User: How does this 94-residue minibinder sit on its target, a thioesterase from Methanocorpusculaceae?

Target: MQLKTVIRVDWDDLDAYGHVNNLIILRYVQTSRIHLCEEVGLMKGSTRPAHAPILAATSCRYCKPLYYPGTVTVDSVVTEVKNTSFLISHSIYDSDANLIATAEDVLVYFDYESECKTPIPDDLRERLLRFCSTETK

Starting design: GFKLKIEKIAEDEYRVLVTDEDTGKKYSVYVFRNPELPNYVMAILETLNEEEPQVHEVFAPIKIKDKLDEEIVIKAVKYALEKHGEDPSNVEVQ

Advisor: All structures and binding effects here are computed, not measured. The binder's fifth strand pairs with a target strand: binder Pro53, Val55, Glu57 and Phe59 form backbone hydrogen bonds with target Tyr62, Cys60, Thr58 and Ala56, respectively. At one end, binder Glu52 forms a salt bridge with target Arg61. At the other, a binder loop rests Leu37 against target Ile54, Phe110, Tyr112 and Glu115. Binder Glu36 and Glu46 hydrogen-bond to target Tyr112 and Asn22, respectively.

User: The first round changes binder Glu36 to Gln and Gln54 to Met. Is that worth synthesizing for tighter binding?

Advisor: Yes, likely: predicted binding is far better, and this becomes the baseline. Binder Gln36 keeps the hydrogen bond to target Tyr112 while shedding a charge. Binder Met54 lies against target Arg61 as glutamine did, perhaps better suiting arginine's hydrocarbon stem. The contact partners are unchanged, so they leave the gain largely unexplained.

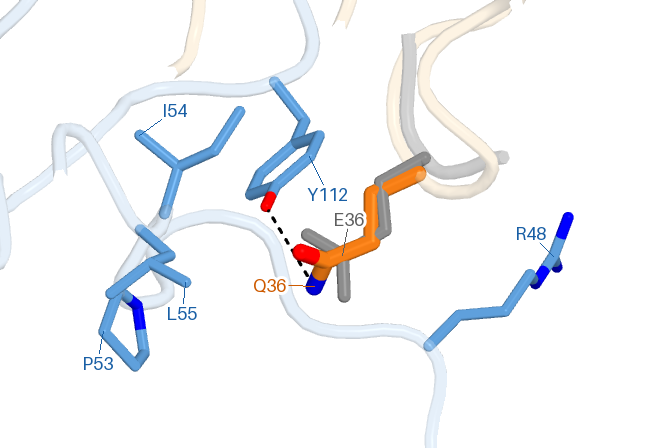
Glu36 to Gln, old side chain gray and new orange, with target Arg48, Pro53, Ile54, Leu55 and Tyr112 in blue. The close-ups each come from a single predicted structure, whose polar contacts are dashed; a bond that most other predictions lack is treated as absent in the text.

User: True or false: changing Glu57 to Thr and Val58 to Leu loosens binding relative to the baseline.

Advisor: True, predicted binding is far weaker. Binder Leu58 gains packing against target Ala57, but Thr57 keeps only the backbone bond to target Thr58. The binder also loses its Gln36 and Leu37 contacts with target Tyr112 and its salt bridge to target Arg61, suggesting a disturbance at both ends of the interface.

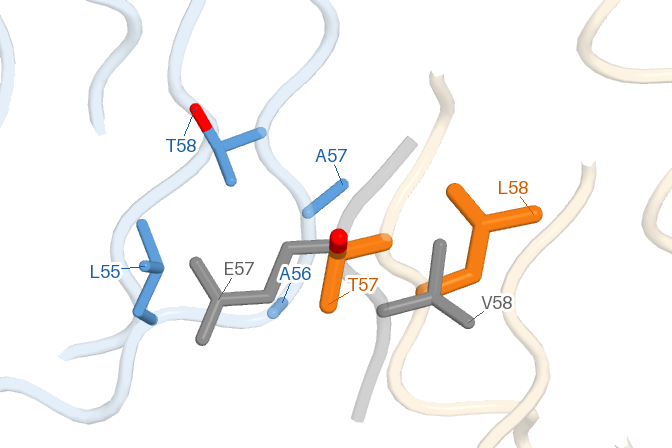
Glu57 to Thr and Val58 to Leu, with target Leu55 through Thr58.

User: Do Asn34 to Asp and Val55 to Phe make a stronger or weaker binder?

Advisor: Much weaker, by prediction. Binder Phe55 adds target helix residues Asn22 and Leu23 to valine's partners, Leu26 and Tyr62, which may mean crowding. In the binder loop, Asp34 loses a glancing contact with target Ile54, and Gln36 loses its bond to target Tyr112.

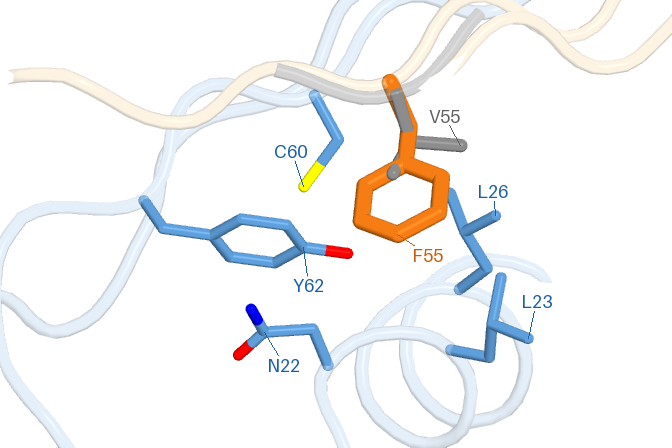
Val55 to Phe, with target Asn22, Leu23, Leu26 and Tyr62.

User: Can Glu52 to Trp with Glu57 to Val be regarded as beneficial?

Advisor: No, the pair is predicted to be highly detrimental. No reliable bound arrangement emerges, so the new contacts are unknown. Tryptophan cannot preserve the salt bridge to target Arg61, and valine replaces a longer side chain that lay against target Thr58; either could matter.

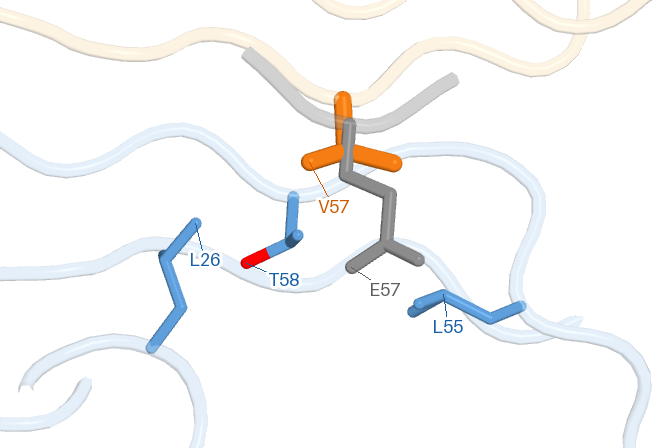
Glu57 to Val, with target Leu26, Leu55 and Thr58.

User: Is Gln36 to Gly with Glu46 to Phe worth making?

Advisor: No, it is expected to bind far worse, and its placement on the target is uncertain. Glycine removes the side chain that bonded to target Tyr112 and may loosen the loop. Phenylalanine adds bulk on the binder's fourth strand, where the baseline's Glu46 only grazes target Asn22.

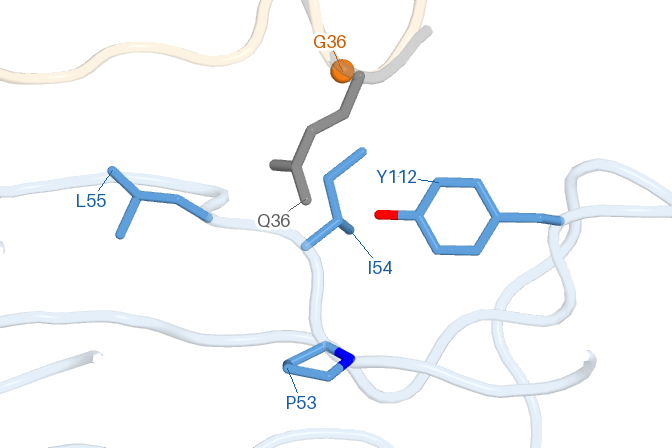
Gln36 to Gly, laid onto the earlier design's pose, with target Pro53, Ile54, Leu55 and Tyr112.

User: True or false: Glu46 to Ala with Glu57 to Met binds less tightly.

Advisor: True, by a wide predicted margin. Binder Ala46 loses the faint contact with target Asn22, while Met57 preserves the backbone bond and packing with target Thr58. Binder Gln36 even gains contacts with target Ile54 and Leu55. These contacts don't explain the drop, though removing two negative charges might contribute.

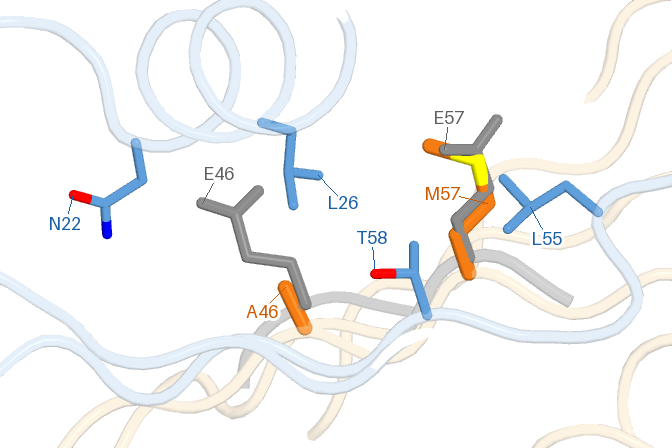
Glu57 to Met and Glu46 to Ala, with target Asn22, Leu26, Leu55 and Thr58.

User: Is Val55 to Ala with His56 to Leu stronger or weaker than the baseline?

Advisor: Stronger in the predictions, so both mutations join the baseline. Binder Ala55 still meets target Cys60 and Tyr62 but leaves target Leu26, which binder Ile44 now touches. Binder Leu56 packs against target Ser59, where histidine made a hydrogen bond. Binder Gln36 moves from target Tyr112 to target Ile54 and the neighboring backbone, and binder Glu52 loses its salt bridge. A smaller residue at 55 may let the binder settle differently, but neither mutation is tested alone.

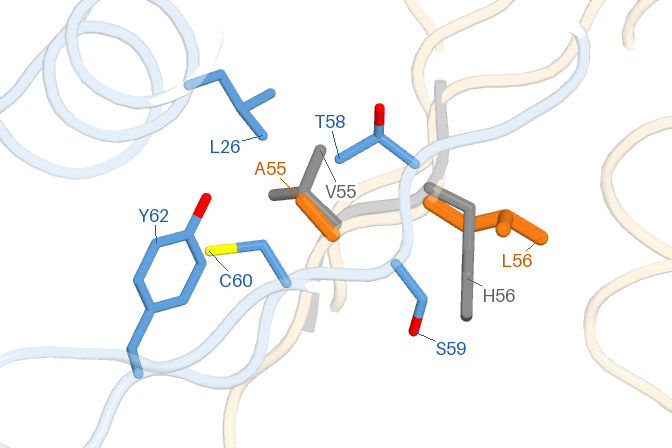
Val55 to Ala and His56 to Leu, with target Leu26, Ser59, Cys60 and Tyr62.

User: Does Gln36 to Glu with Ala55 to Tyr help engage the target?

Advisor: No, computed binding suffers greatly. Binder Gln36 bonded to the backbone of target Pro53 and Leu55, whereas glutamate, whose charged side chain cannot donate hydrogen bonds, makes no lasting contact. Binder Tyr55 adds bulk without new partners, and binder Glu46 loses the packing it has with target Leu23 in the baseline.

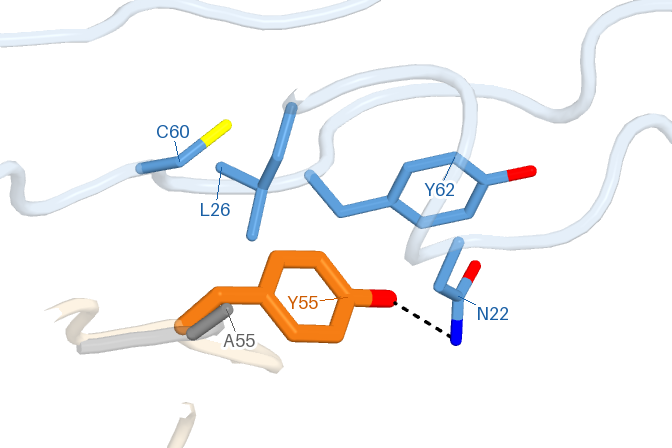
Ala55 to Tyr, with target Asn22, Leu26, Cys60 and Tyr62.

User: For tighter binding, would Met54 to Phe with Glu57 to Ile merit synthesis?

Advisor: No, it is predicted to bind much worse. Binder Phe54 spreads beyond target Arg61 onto Ser59 and Cys60. Binder Ile57 trades packing on target Leu55 for Leu26 and Thr58, while binder Ile44 loses target Leu26. The branched side chain may compete for space beside that helix.

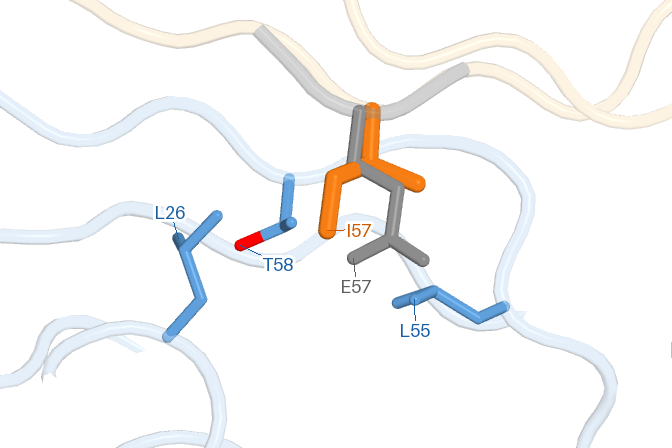
Glu57 to Ile, with target Leu26, Leu55 and Thr58.

User: True or false: Gln36 to Trp with Ala55 to Phe weakens binding.

Advisor: True, the modelled loss is large. Binder Trp36 abandons glutamine's partners for target Met43 and Arg48. Binder Phe55 again reaches target Asn22, Leu23 and Leu26, while binder Glu46 loses target Leu23. The ring may wedge the binder away from the helix.

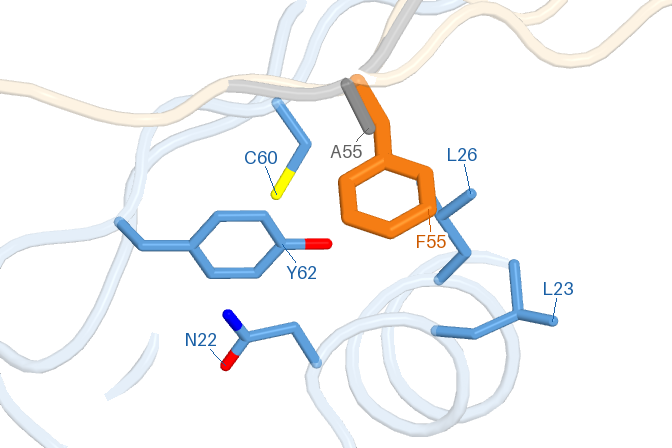
Ala55 to Phe, with target Asn22, Leu23, Leu26 and Tyr62.

User: Stronger or weaker with Gln36 to Leu and Ala55 to Met?

Advisor: Weaker, as computed. Binder Leu36 bonds through its backbone to target Arg48 but cannot reproduce glutamine's side-chain hydrogen bonds. Binder Met55 reaches the same helix residues as phenylalanine, and binder Glu46 again loses target Leu23. Methionine's flexibility might explain the milder loss, although position 36 differs too.

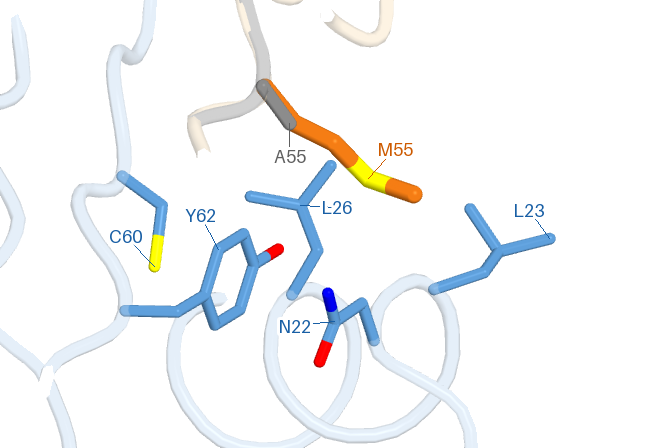
Ala55 to Met, with target Asn22, Leu23, Leu26 and Tyr62.

User: Is Met54 to Phe with Phe59 to Val beneficial?

Advisor: No, it is strongly detrimental to predicted binding. Binder Phe54 again spans target Ser59 through Arg61. Binder Val59 holds target Ala56 but no longer reaches target Ile54, and binder Leu37 loses target Tyr112. Shrinking the ring at 59 probably leaves this hydrophobic patch less well covered.

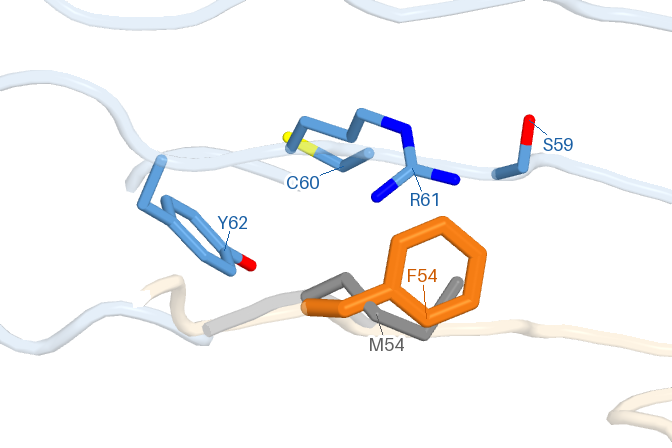
Met54 to Phe, with target Ser59, Cys60, Arg61 and Tyr62.

User: Is Met54 to Tyr with Ala55 to Asp worth synthesizing?

Advisor: No, expected binding is far worse. Binder Tyr54 adds contacts with target Ser59 and Cys60, and binder Asp55 gains a hydrogen bond to target Tyr62, but binder Glu46 loses target Leu23. Partly burying a charge where alanine sat may cost more than the new bond returns.

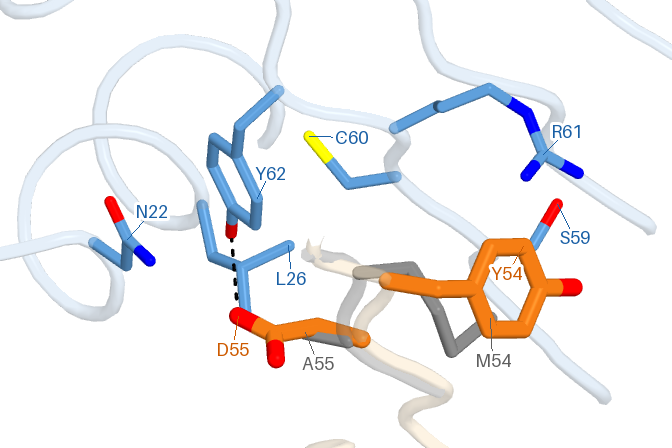
Ala55 to Asp and Met54 to Tyr, with target Asn22, Leu26 and Ser59 through Tyr62.

User: True or false: Leu37 to Asn with Met42 to Ile binds less tightly than the baseline.

Advisor: True, far less tightly by prediction. Binder Leu37 covered target Ile54, Phe110 and Tyr112, a greasy surface that probably suits polar asparagine poorly; Asn37 makes no stable contact. Binder Ile42 loses a marginal contact with target Leu55. Binder Gln36 also lets go of target Pro53 and Ile54, and binder Ile44 of target Leu26.

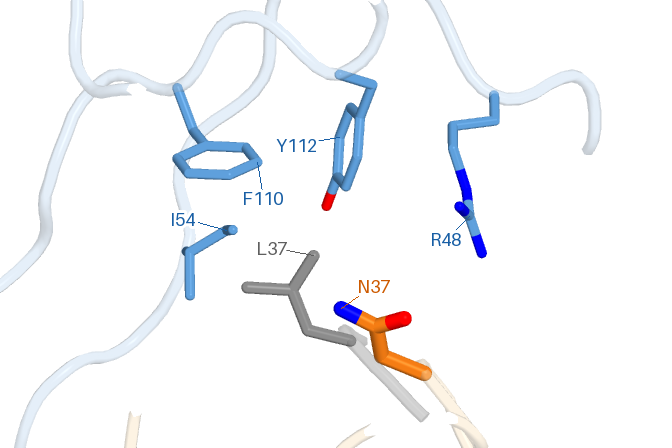
Leu37 to Asn, with target Arg48, Ile54, Phe110 and Tyr112.

User: Do Ser28 to Lys and Glu57 to His strengthen or weaken the binder?

Advisor: They weaken modelled binding. Binder position 28, on the third strand, has no persistent target contact before or after. Binder His57 keeps glutamate's packing on target Leu55 and backbone bond to target Thr58. The contacts offer no explanation, though both mutations shift the charge in the positive direction.

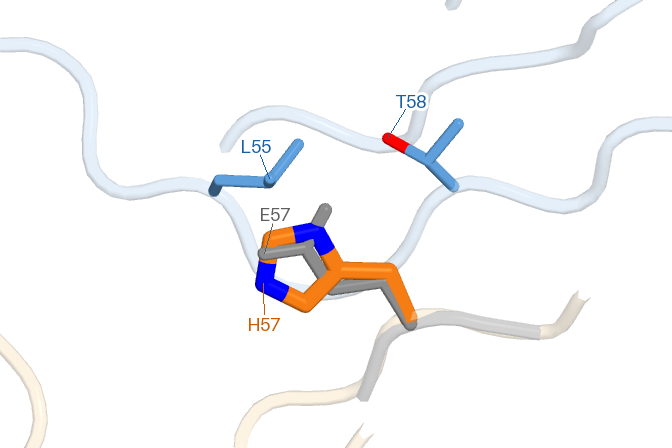
Glu57 to His, with target Leu55 and Thr58.

User: Can Arg15 to Asn with Phe59 to Ile be considered helpful?

Advisor: No, it is predicted to be detrimental. Binder position 15, on the second strand, stays off the interface. Binder Ile59 retains target Ala56 but, like valine, loses target Ile54. This suggests the position needs reach as well as hydrophobicity.

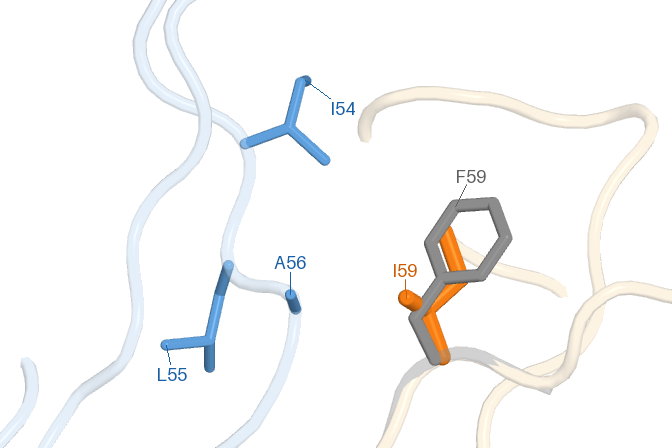
Phe59 to Ile, with target Ile54, Leu55 and Ala56.

User: Would Ala55 to Ile with Glu57 to Ile be worth making?

Advisor: No, computed binding is much worse. Binder Ile55 gains target Leu26, and binder Ile57 shifts its packing from target Leu55 to Thr58. The binder loop carrying Gln36 and Leu37 loses contacts with target Pro53, Ile54 and Tyr112, as though the branched side chains tilt it away.

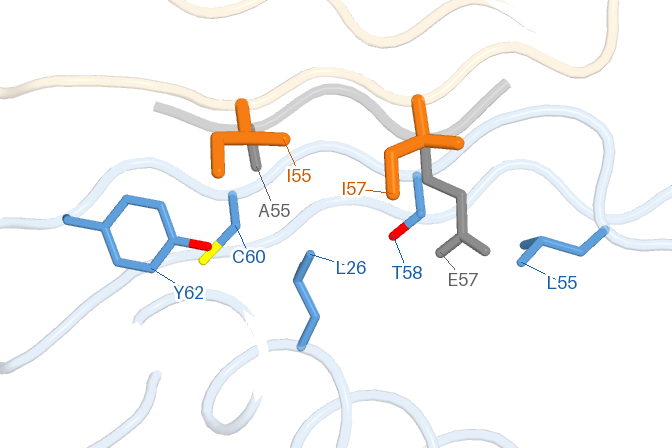
Ala55 to Ile and Glu57 to Ile, with target Leu26, Leu55, Thr58 and Tyr62.

User: True or false: Gln36 to Thr with Glu57 to Thr loosens binding.

Advisor: True, predicted binding falls sharply. Binder Thr36 merely brushes target Tyr112, apparently too short to reach the backbone that glutamine bonded to. Binder Thr57 keeps the strand pairing but packs against target Thr58 instead of Leu55.

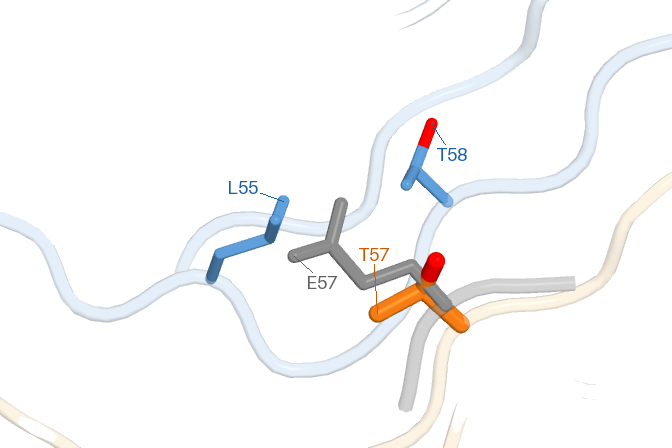
Glu57 to Thr, with target Leu55 and Thr58.

User: Which design comes out best, and what does this target want?

Advisor: The best is the baseline from round seven, carrying Glu36 to Gln, Gln54 to Met, Val55 to Ala and His56 to Leu. It is predicted to bind far better than the start, with a confidently modelled interface.

Final design: GFKLKIEKIAEDEYRVLVTDEDTGKKYSVYVFRNPQLPNYVMAILETLNEEEPMALEVFAPIKIKDKLDEEIVIKAVKYALEKHGEDPSNVEVQ

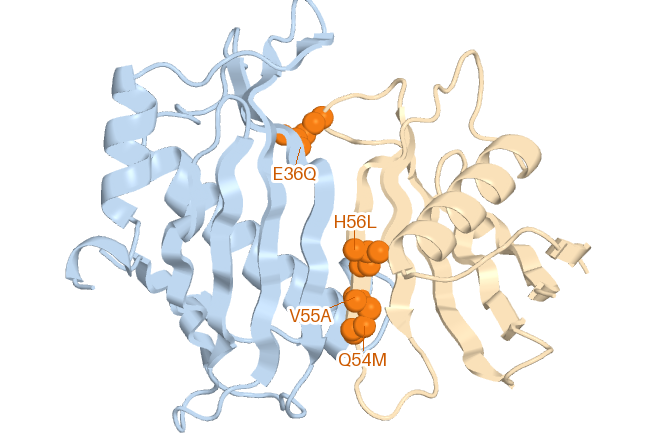
The final complex, target pale blue and binder pale orange, with side chains that differ from the start as orange spheres.

The predictions favor a binder strand paired with target Ala56 through Tyr62, with hydrophobic cover over target Ile54, Phe110 and Tyr112. Because every round pairs two mutations, preferences at single positions are inferences.

On the binder, Leu37 and the large ring of Phe59 supply that cover, while Gln36 offers a long, neutral amide to the target backbone. Ile44 and Glu46 meet the target helix. Along the binder strand, the favored pattern is flexible Met54, small Ala55, nonpolar Leu56 and Glu57. Every variant replacing that glutamate fares worse, though its contacts don't fully show why.

The predictions argue against aromatic rings at binder position 54, bulk or charge at 55, a polar residue at 37 and smaller side chains at 59. Extra local contact is a poor guide here, because it often comes with lost contacts at the binder loop or the target helix.